Q: The target is the kinetochore protein SPC25, possibly just one domain of it: MKKNNFNILSKYYAKEKENKIKELDNKKKEYKRKIINIQQLIEEKTHRINKLRKENKKYKIKYERLKQIFYERGLTINIINKNYNIKEWDNLYLRMESNLLAIYLKDGKEVKLFDEGTTIILEELLKDKDYSLVATRVYEKFIKVQLHIR

The starting design is a 92-residue minibinder: SKKKKKDDADDDDEKQDIKEIIAALLKIFQDDDDDDDDDEFDKIFIKKLKKILDMVEDGDDDDIDEAQEQLSNVMLQPILNQFILIKEVSNS

Modelled complex:
């Protein structure tokens, strides 16, 4: 590298300015990329939020109508008849058994145990409500029980 | 079926009750506009309801008893799905 006394100070200062300009240009490009990425993320999240809200509204409306059918018409439950002492129009009772809902005779005999999914649904439907649970048909092999939520 | 008729009026009432419930359910789930074609759960639910309806229309007393139990079980599933979906949205 050969130096020239005329050019040393002038070239150094010009190079320093050029480096600063390049640094600022690189930062500007970086900020532009970040802005674009943020805008794309906002659009993606906004779309997802709108989709979830629309789905939630549809499901709420449909399932509130379905719940009204349950409240108006009740639910028929079949019990395997193991020669229980039960007659038509006898009352039955719901109680929790080890975190699962179960059906009991008046004398405390358990006649049916629900699974976890049915327990969750029935607990929510019965929350703060009265019910009647009545044997409507007694056959040799099974018993029909009608649940009404009041 | 070789079942003797016990009481034709009671059988007709049970059959009609099941049909009326299914008709009400189909109205709720089929009465959507056209922009909800991607609800796969609704399609499965509607298909199950139609199968139960066929069982009631074509079946004997034992088929009516089975249809009643299947209808009660099928009606519980949409409510469970709603509770799960509401919980997911609330946690978002």
């Amino acid at each position: 590298m050969k130096k020239n006394n005329f050019n040393i100070l002038s070239k150094y200062y010009a190079k320093e300015k050029e480096n600063k300009i390049k640094e600022l240009d690189n930062k500007k490009k970086e900020y532009k990329r970040k802005i674009i990425n943020i805008q794309q993320l906002i659009e993606e999240k906004t779309h997802r939020i709108n989709k979830l809200r629309k789905e939630n509204k549809k499901y709420k409306i449909k399932y509130e109508r379905l719940k009204q059918i349950f409240y108006e018409r009740g639910l028929t439950i079949n019990i395997i008849n193991k020669n229980y002492n039960i007659k038509e129009w006898d009352n039955l009772y719901l109680r929790m058994e080890s975190n699962l809902l179960a059906i009991y005779l008046k004398d405390g005999k358990e006649v049916k145990l629900f699974d976890e999914g049915t327990t969750i649904i029935l607990e929510e439907l019965l929350k703060d409500k009265d019910y009647s649970l009545v044997a409507t048909r007694v056959y040799e092999k099974f018993i029909k029980v009608q649940l009404h939520i009041r | 079926s070789k079942k003797k008729k016990k009481d034709d009026a009671d059988d007709d009432d049970e059959k009609q009750d099941i049909k009326e419930i299914i008709a009400a359910l189909l109205k709720i789930f089929q009465d959507d506009d056209d922009d909800d074609d991607d609800d796969e759960f609704d399609k499965i639910f509607i298909k199950k309801l139609k199968k139960i309806l066929d069982m009631v229309e074509d079946g004997d007393d034992d088929d009516i008893d089975e249809a009643q139990e299947q209808l009660s079980n099928v009606m519980l599933q949409p409510i469970l799905n709603q509770f799960i979906l509401i919980k997911e949205v609330s946690n978002s």

How does it sit?

A: The structures, like every verdict on whether a change strengthens, weakens or maintains binding, are computed rather than measured. The binder's third helix lays L76, I79 and L80 against a hydrophobic patch that includes target L66, F70 and I121. Its first helix rests on target K62, R65, I69 and R73, and acidic binder residues pair with target K58, K62, R73 and K144. This design is the reference until a trial improves on it.

Q: What does the first trial, D32E/L80Y, written here as D32->E/L80->Y, do?

A: The pair is predicted to be tolerated, with no real gain, so the reference stays. Binder loop residue 32 loses its salt bridge to target K62. In the third helix, tyrosine keeps the leucine's contact with target I121 and adds G117 and I120, while binder F83 leaves target E124. Gains and losses may cancel.

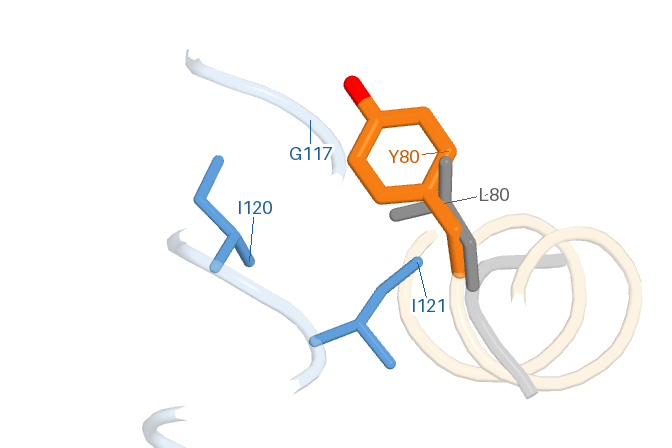
L80->Y beside target G117, I120 and I121, with the old side chain gray, the new one orange and target residues blue. Each close-up shows one of several predicted models, with close polar atoms joined by dashes; the text goes by what most predictions agree on, which may be fewer bonds.

Q: And A24->V/I79->V?

A: Predicted binding is weaker. Valine at 24, in the first helix, sits more fully against target I69. At 79, the shorter side chain retains target I121 and meets Y63 but gives up L66, F70 and L125. Underfilling that patch is a plausible cause, though neither change is tested alone.

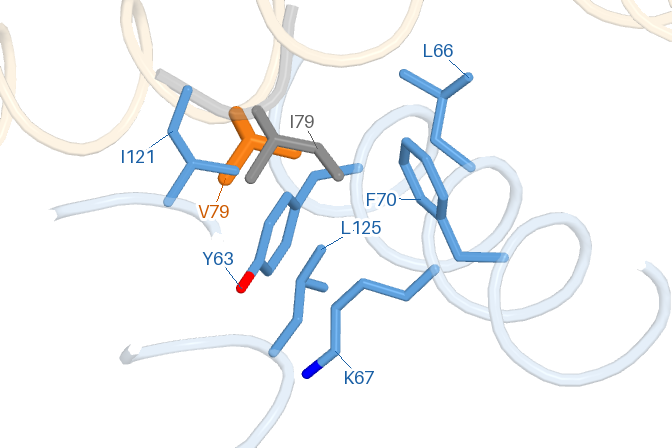
I79->V among target Y63, L66, F70, I121 and L125.

Q: What about D17->H/I28->V in the first helix?

A: This scores above the reference and replaces it. Histidine trades a salt bridge with target R73 for a glancing touch, while valine keeps target K62 and R65 and adds L66. Binder A24, L76 and Q82 also gain contacts with target I69, L122 and K62, respectively. Closer packing may outweigh the lost charge pair.

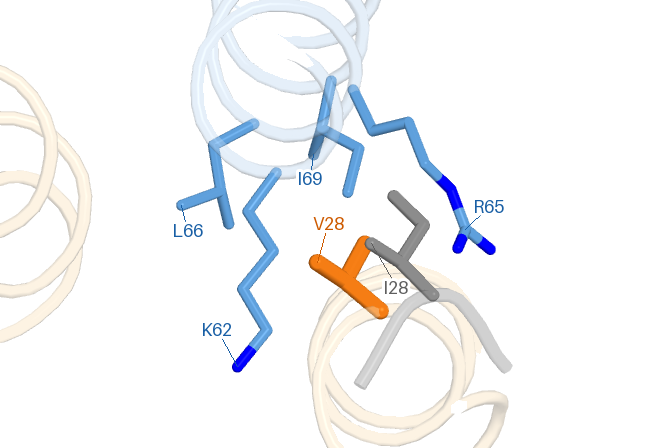
I28->V with target K62, R65, L66 and I69.

Q: How does K3->N/F29->W fare?

A: It is expected to hurt. Loop position 3 has no lasting target contact either way. In the first helix, tryptophan adds target K62 to the phenylalanine's contact with L66, but the binder shifts, and its E14 and E20 lose salt bridges to target K144 and R73. The larger ring may be displacing the helix.

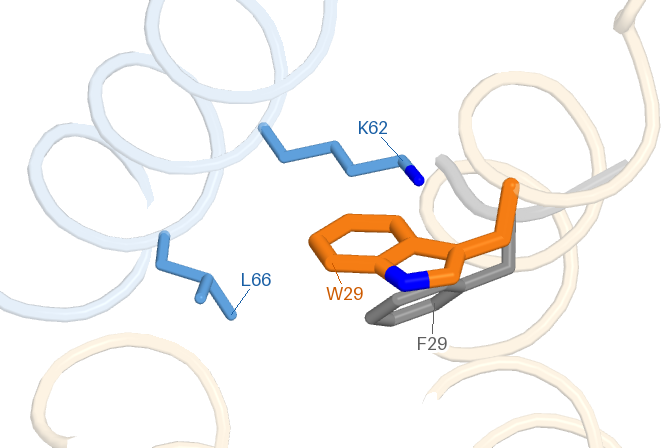
F29->W near target K62 and L66.

Q: What happens with L25->M/L85->V?

A: The design scores below the reference. Methionine in the first helix reaches target L66 as well as I69, but valine in the third lets go of target Y59, perhaps because it is too short. Binder L76, I79 and Q82 also lose some packing. Either change could be responsible.

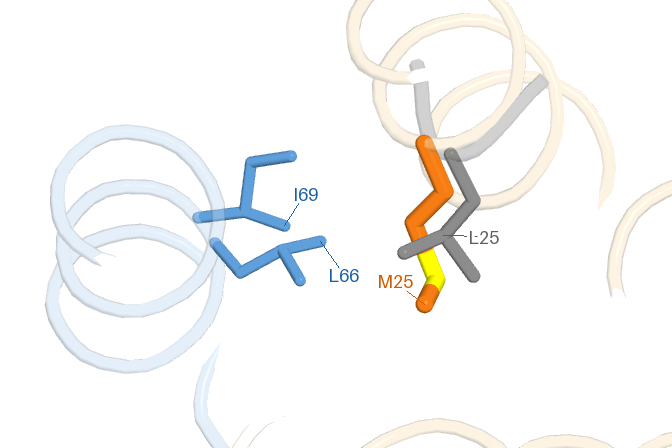
L25->M next to target L66 and I69.

Q: And D65->E alone?

A: Predicted binding is stronger, making this the new reference. This third-helix residue keeps its salt bridge to target K144 and now also lies against target F142. The extra methylene probably lets it touch the ring while preserving the charge pair.

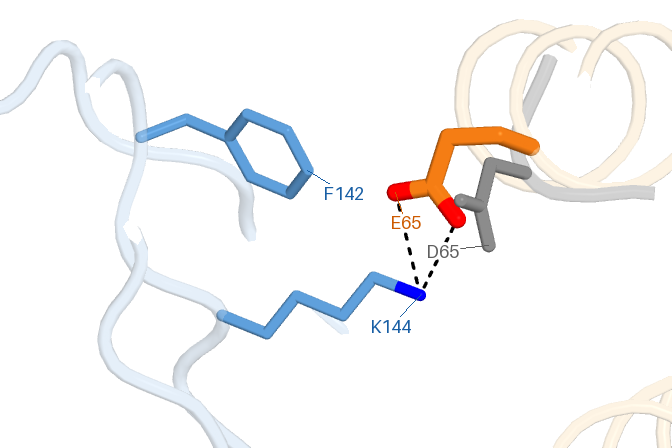
D65->E with target F142 and K144.

Q: What does K47->S do?

A: It scores about level with the reference and is not kept. Neither side chain at this second-helix position holds on to the target, which fits the lack of effect.

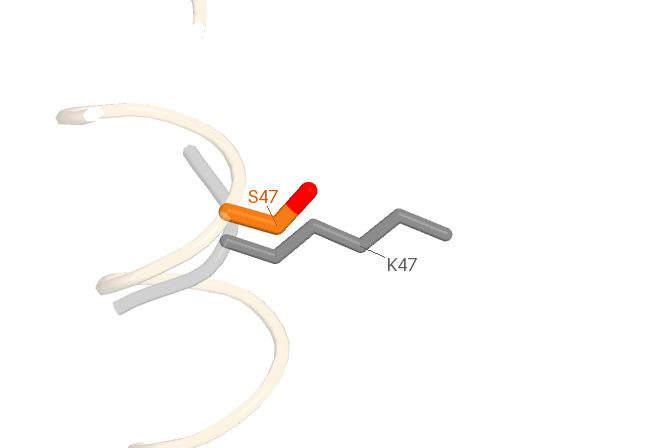
K47->S, with no target residue near enough to draw.

Q: How about L80->E/L85->M in the third helix?

A: That is predicted to be severely damaging. Methionine preserves the contact with target Y59. Glutamate still touches target I121 but loses G117, and binder L76 and I79 come away from target I121 and L125. Since tyrosine at 80 appears tolerated, charge beside a hydrophobic patch is a likelier problem than size, although the methionine may contribute.

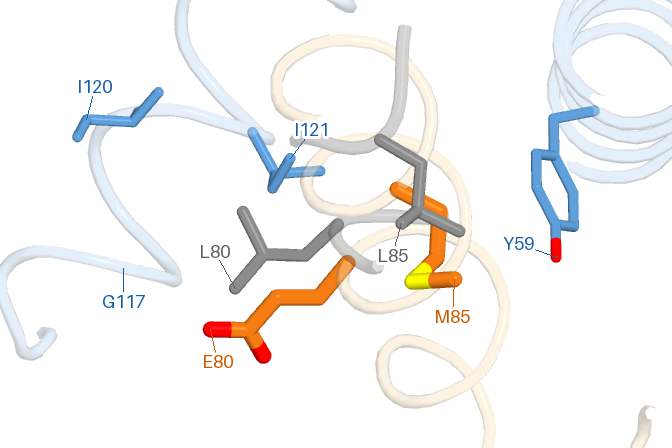
L80->E/L85->M with target Y59, G117, I120 and I121.

Q: What comes of K27->G/Q82->R?

A: Binding is predicted to weaken. Lysine at 27 only grazes target R65, and glycine makes a backbone hydrogen bond to it, though glycine generally destabilizes helices. Arginine at 82 lies against target K62 and Y63 as glutamine does, but brings a positive charge close to that lysine. Binder F29 and D42 both lose their hold on target K62, so repulsion may be disturbing the site.

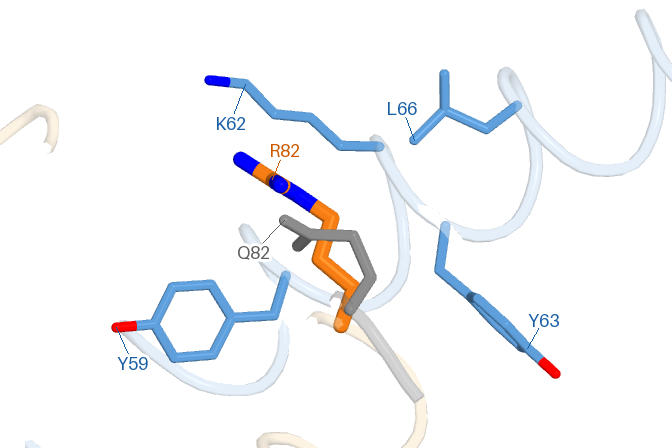
Q82->R amid target Y59, K62, Y63 and L66.

Q: And H17->A/S72->T?

A: This scores far below the reference. Alanine removes the histidine's light touch on target R73, and binder E20 stops packing against that arginine. Threonine, in the third helix, keeps the serine's hydrogen bond to the backbone of target T76. These modest differences do not explain so large a drop.

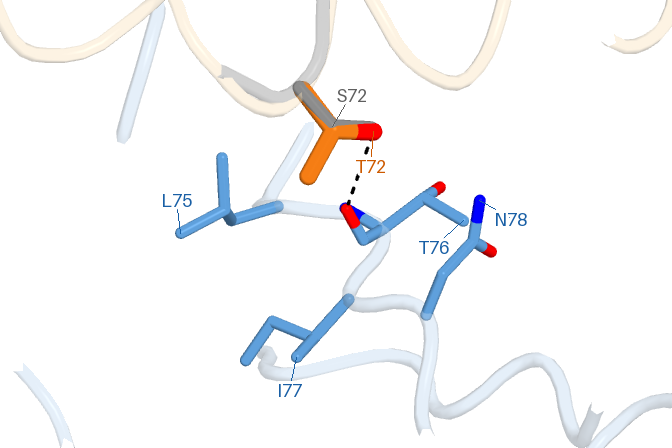
S72->T alongside target L75, T76, I77 and N78.

Q: What about the binder's M75->L?

A: Predicted binding is much weaker. Both side chains touch the target's own L75, but binder E20, L25 and P78 lose their packing against target R73, I69 and L66. A branched leucine may fit less easily than flexible methionine, unsettling both the first and third helices.

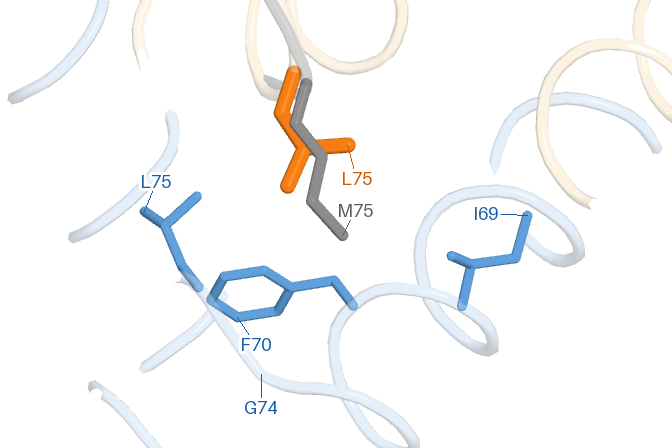
Binder M75->L with target I69, F70, G74 and L75.

Q: How does I21->V/L25->W turn out?

A: It is expected to hurt badly. In the first helix, valine loses the isoleucine's contact with target R73, while tryptophan spreads from target I69 onto L66, which binder P78 no longer touches. Lost reach at 21, crowding at 25 or both could account for it.

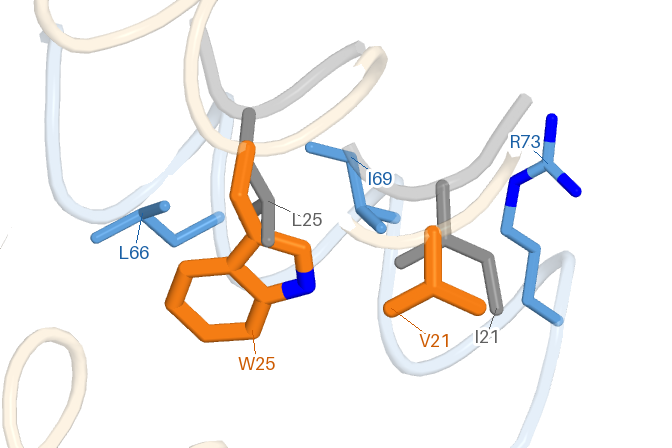
I21->V/L25->W facing target L66, I69 and R73.

Q: And A24->I/I86->F?

A: The pair scores well below the reference, a large drop. Isoleucine at 24 extends from target I69 to R73, while binder E20, L25 and V28 lose packing nearby, suggesting crowding. In the third helix, phenylalanine keeps target K60 but exchanges Y59 and Y63 for N56. New contacts elsewhere, including a salt bridge from binder D62 to target K141, apparently do not compensate.

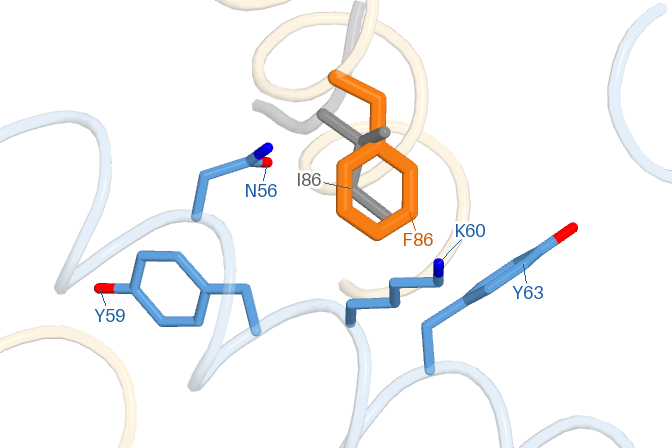
I86->F near target N56, Y59, K60 and Y63.

Q: What is the effect of D38->E?

A: Predicted binding is essentially unchanged, and the reference stands. Neither acid at this loop position makes a stable contact with the target.

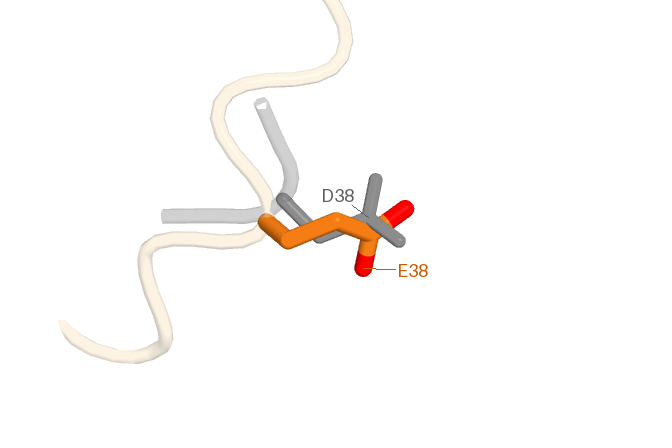
D38->E, with no target residue within drawing range.

Q: What about Q30->E/P78->A?

A: It is predicted to be advantageous and becomes the reference. Position 30, in the first helix, has no settled target contact before or after. Alanine at 78 only brushes target L66, where proline rests against it. However, binder H17 gains a hydrogen bond to target R73, and binder S72 and M75 settle against target L75 and F70. Some contacts go, including binder D10's salt bridge to target R137. Removing a proline may let the third helix sit better, but the trial does not separate the two changes.

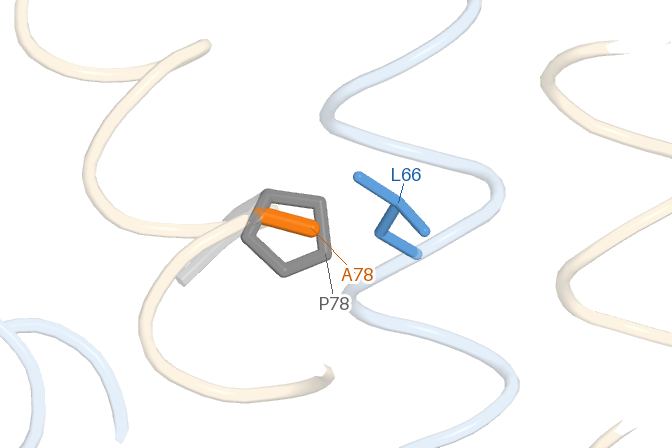
P78->A beside target L66.

Q: Which design is best overall?

A: The one carrying D17->H/I28->V/Q30->E/D65->E/P78->A, whose predicted binding is far stronger than the starting design's: SKKKKKDDADDDDEKQHIKEIIAALLKVFEDDDDDDDDDEFDKIFIKKLKKILDMVEDGDDDDIEEAQEQLSNVMLQAILNQFILIKEVSNS

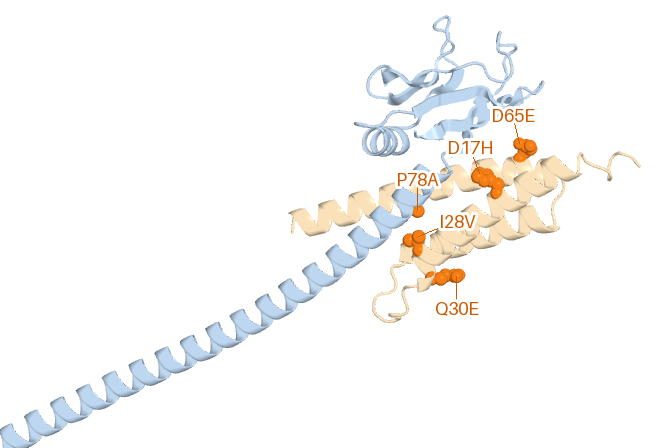
The whole final complex, with the target pale blue, the binder pale orange and side chains that differ from the start as orange spheres.

Q: So what does this target want from a binder?

A: The predictions favor a closely fitted hydrophobic face on the third helix: flexible M75 against target F70, I79 and an uncharged residue at 80 around target I121, and L85 and I86 on target Y59. On the first helix, they favor modest aliphatic side chains, I21, A24, L25 and V28, along the target's K62 to R73 stretch.

Around that core, binder acids meet the target's positive charges: E14 and E65 pair with target K144, E20 with R73, and D32 and D42 with K62. Binder S72 and E69 add hydrogen bonds to the target strand at T76 and N78.

Glutamate over aspartate at 65 and methionine over leucine at 75 have the clearest support, because each change is tested alone. More tentatively, the paired changes favor alanine over proline at binder position 78, and argue against extra bulk at 24, 25, 29 or 86, shorter side chains at 21, 79 or 85, an acid at 80, and a positive charge beside target K62.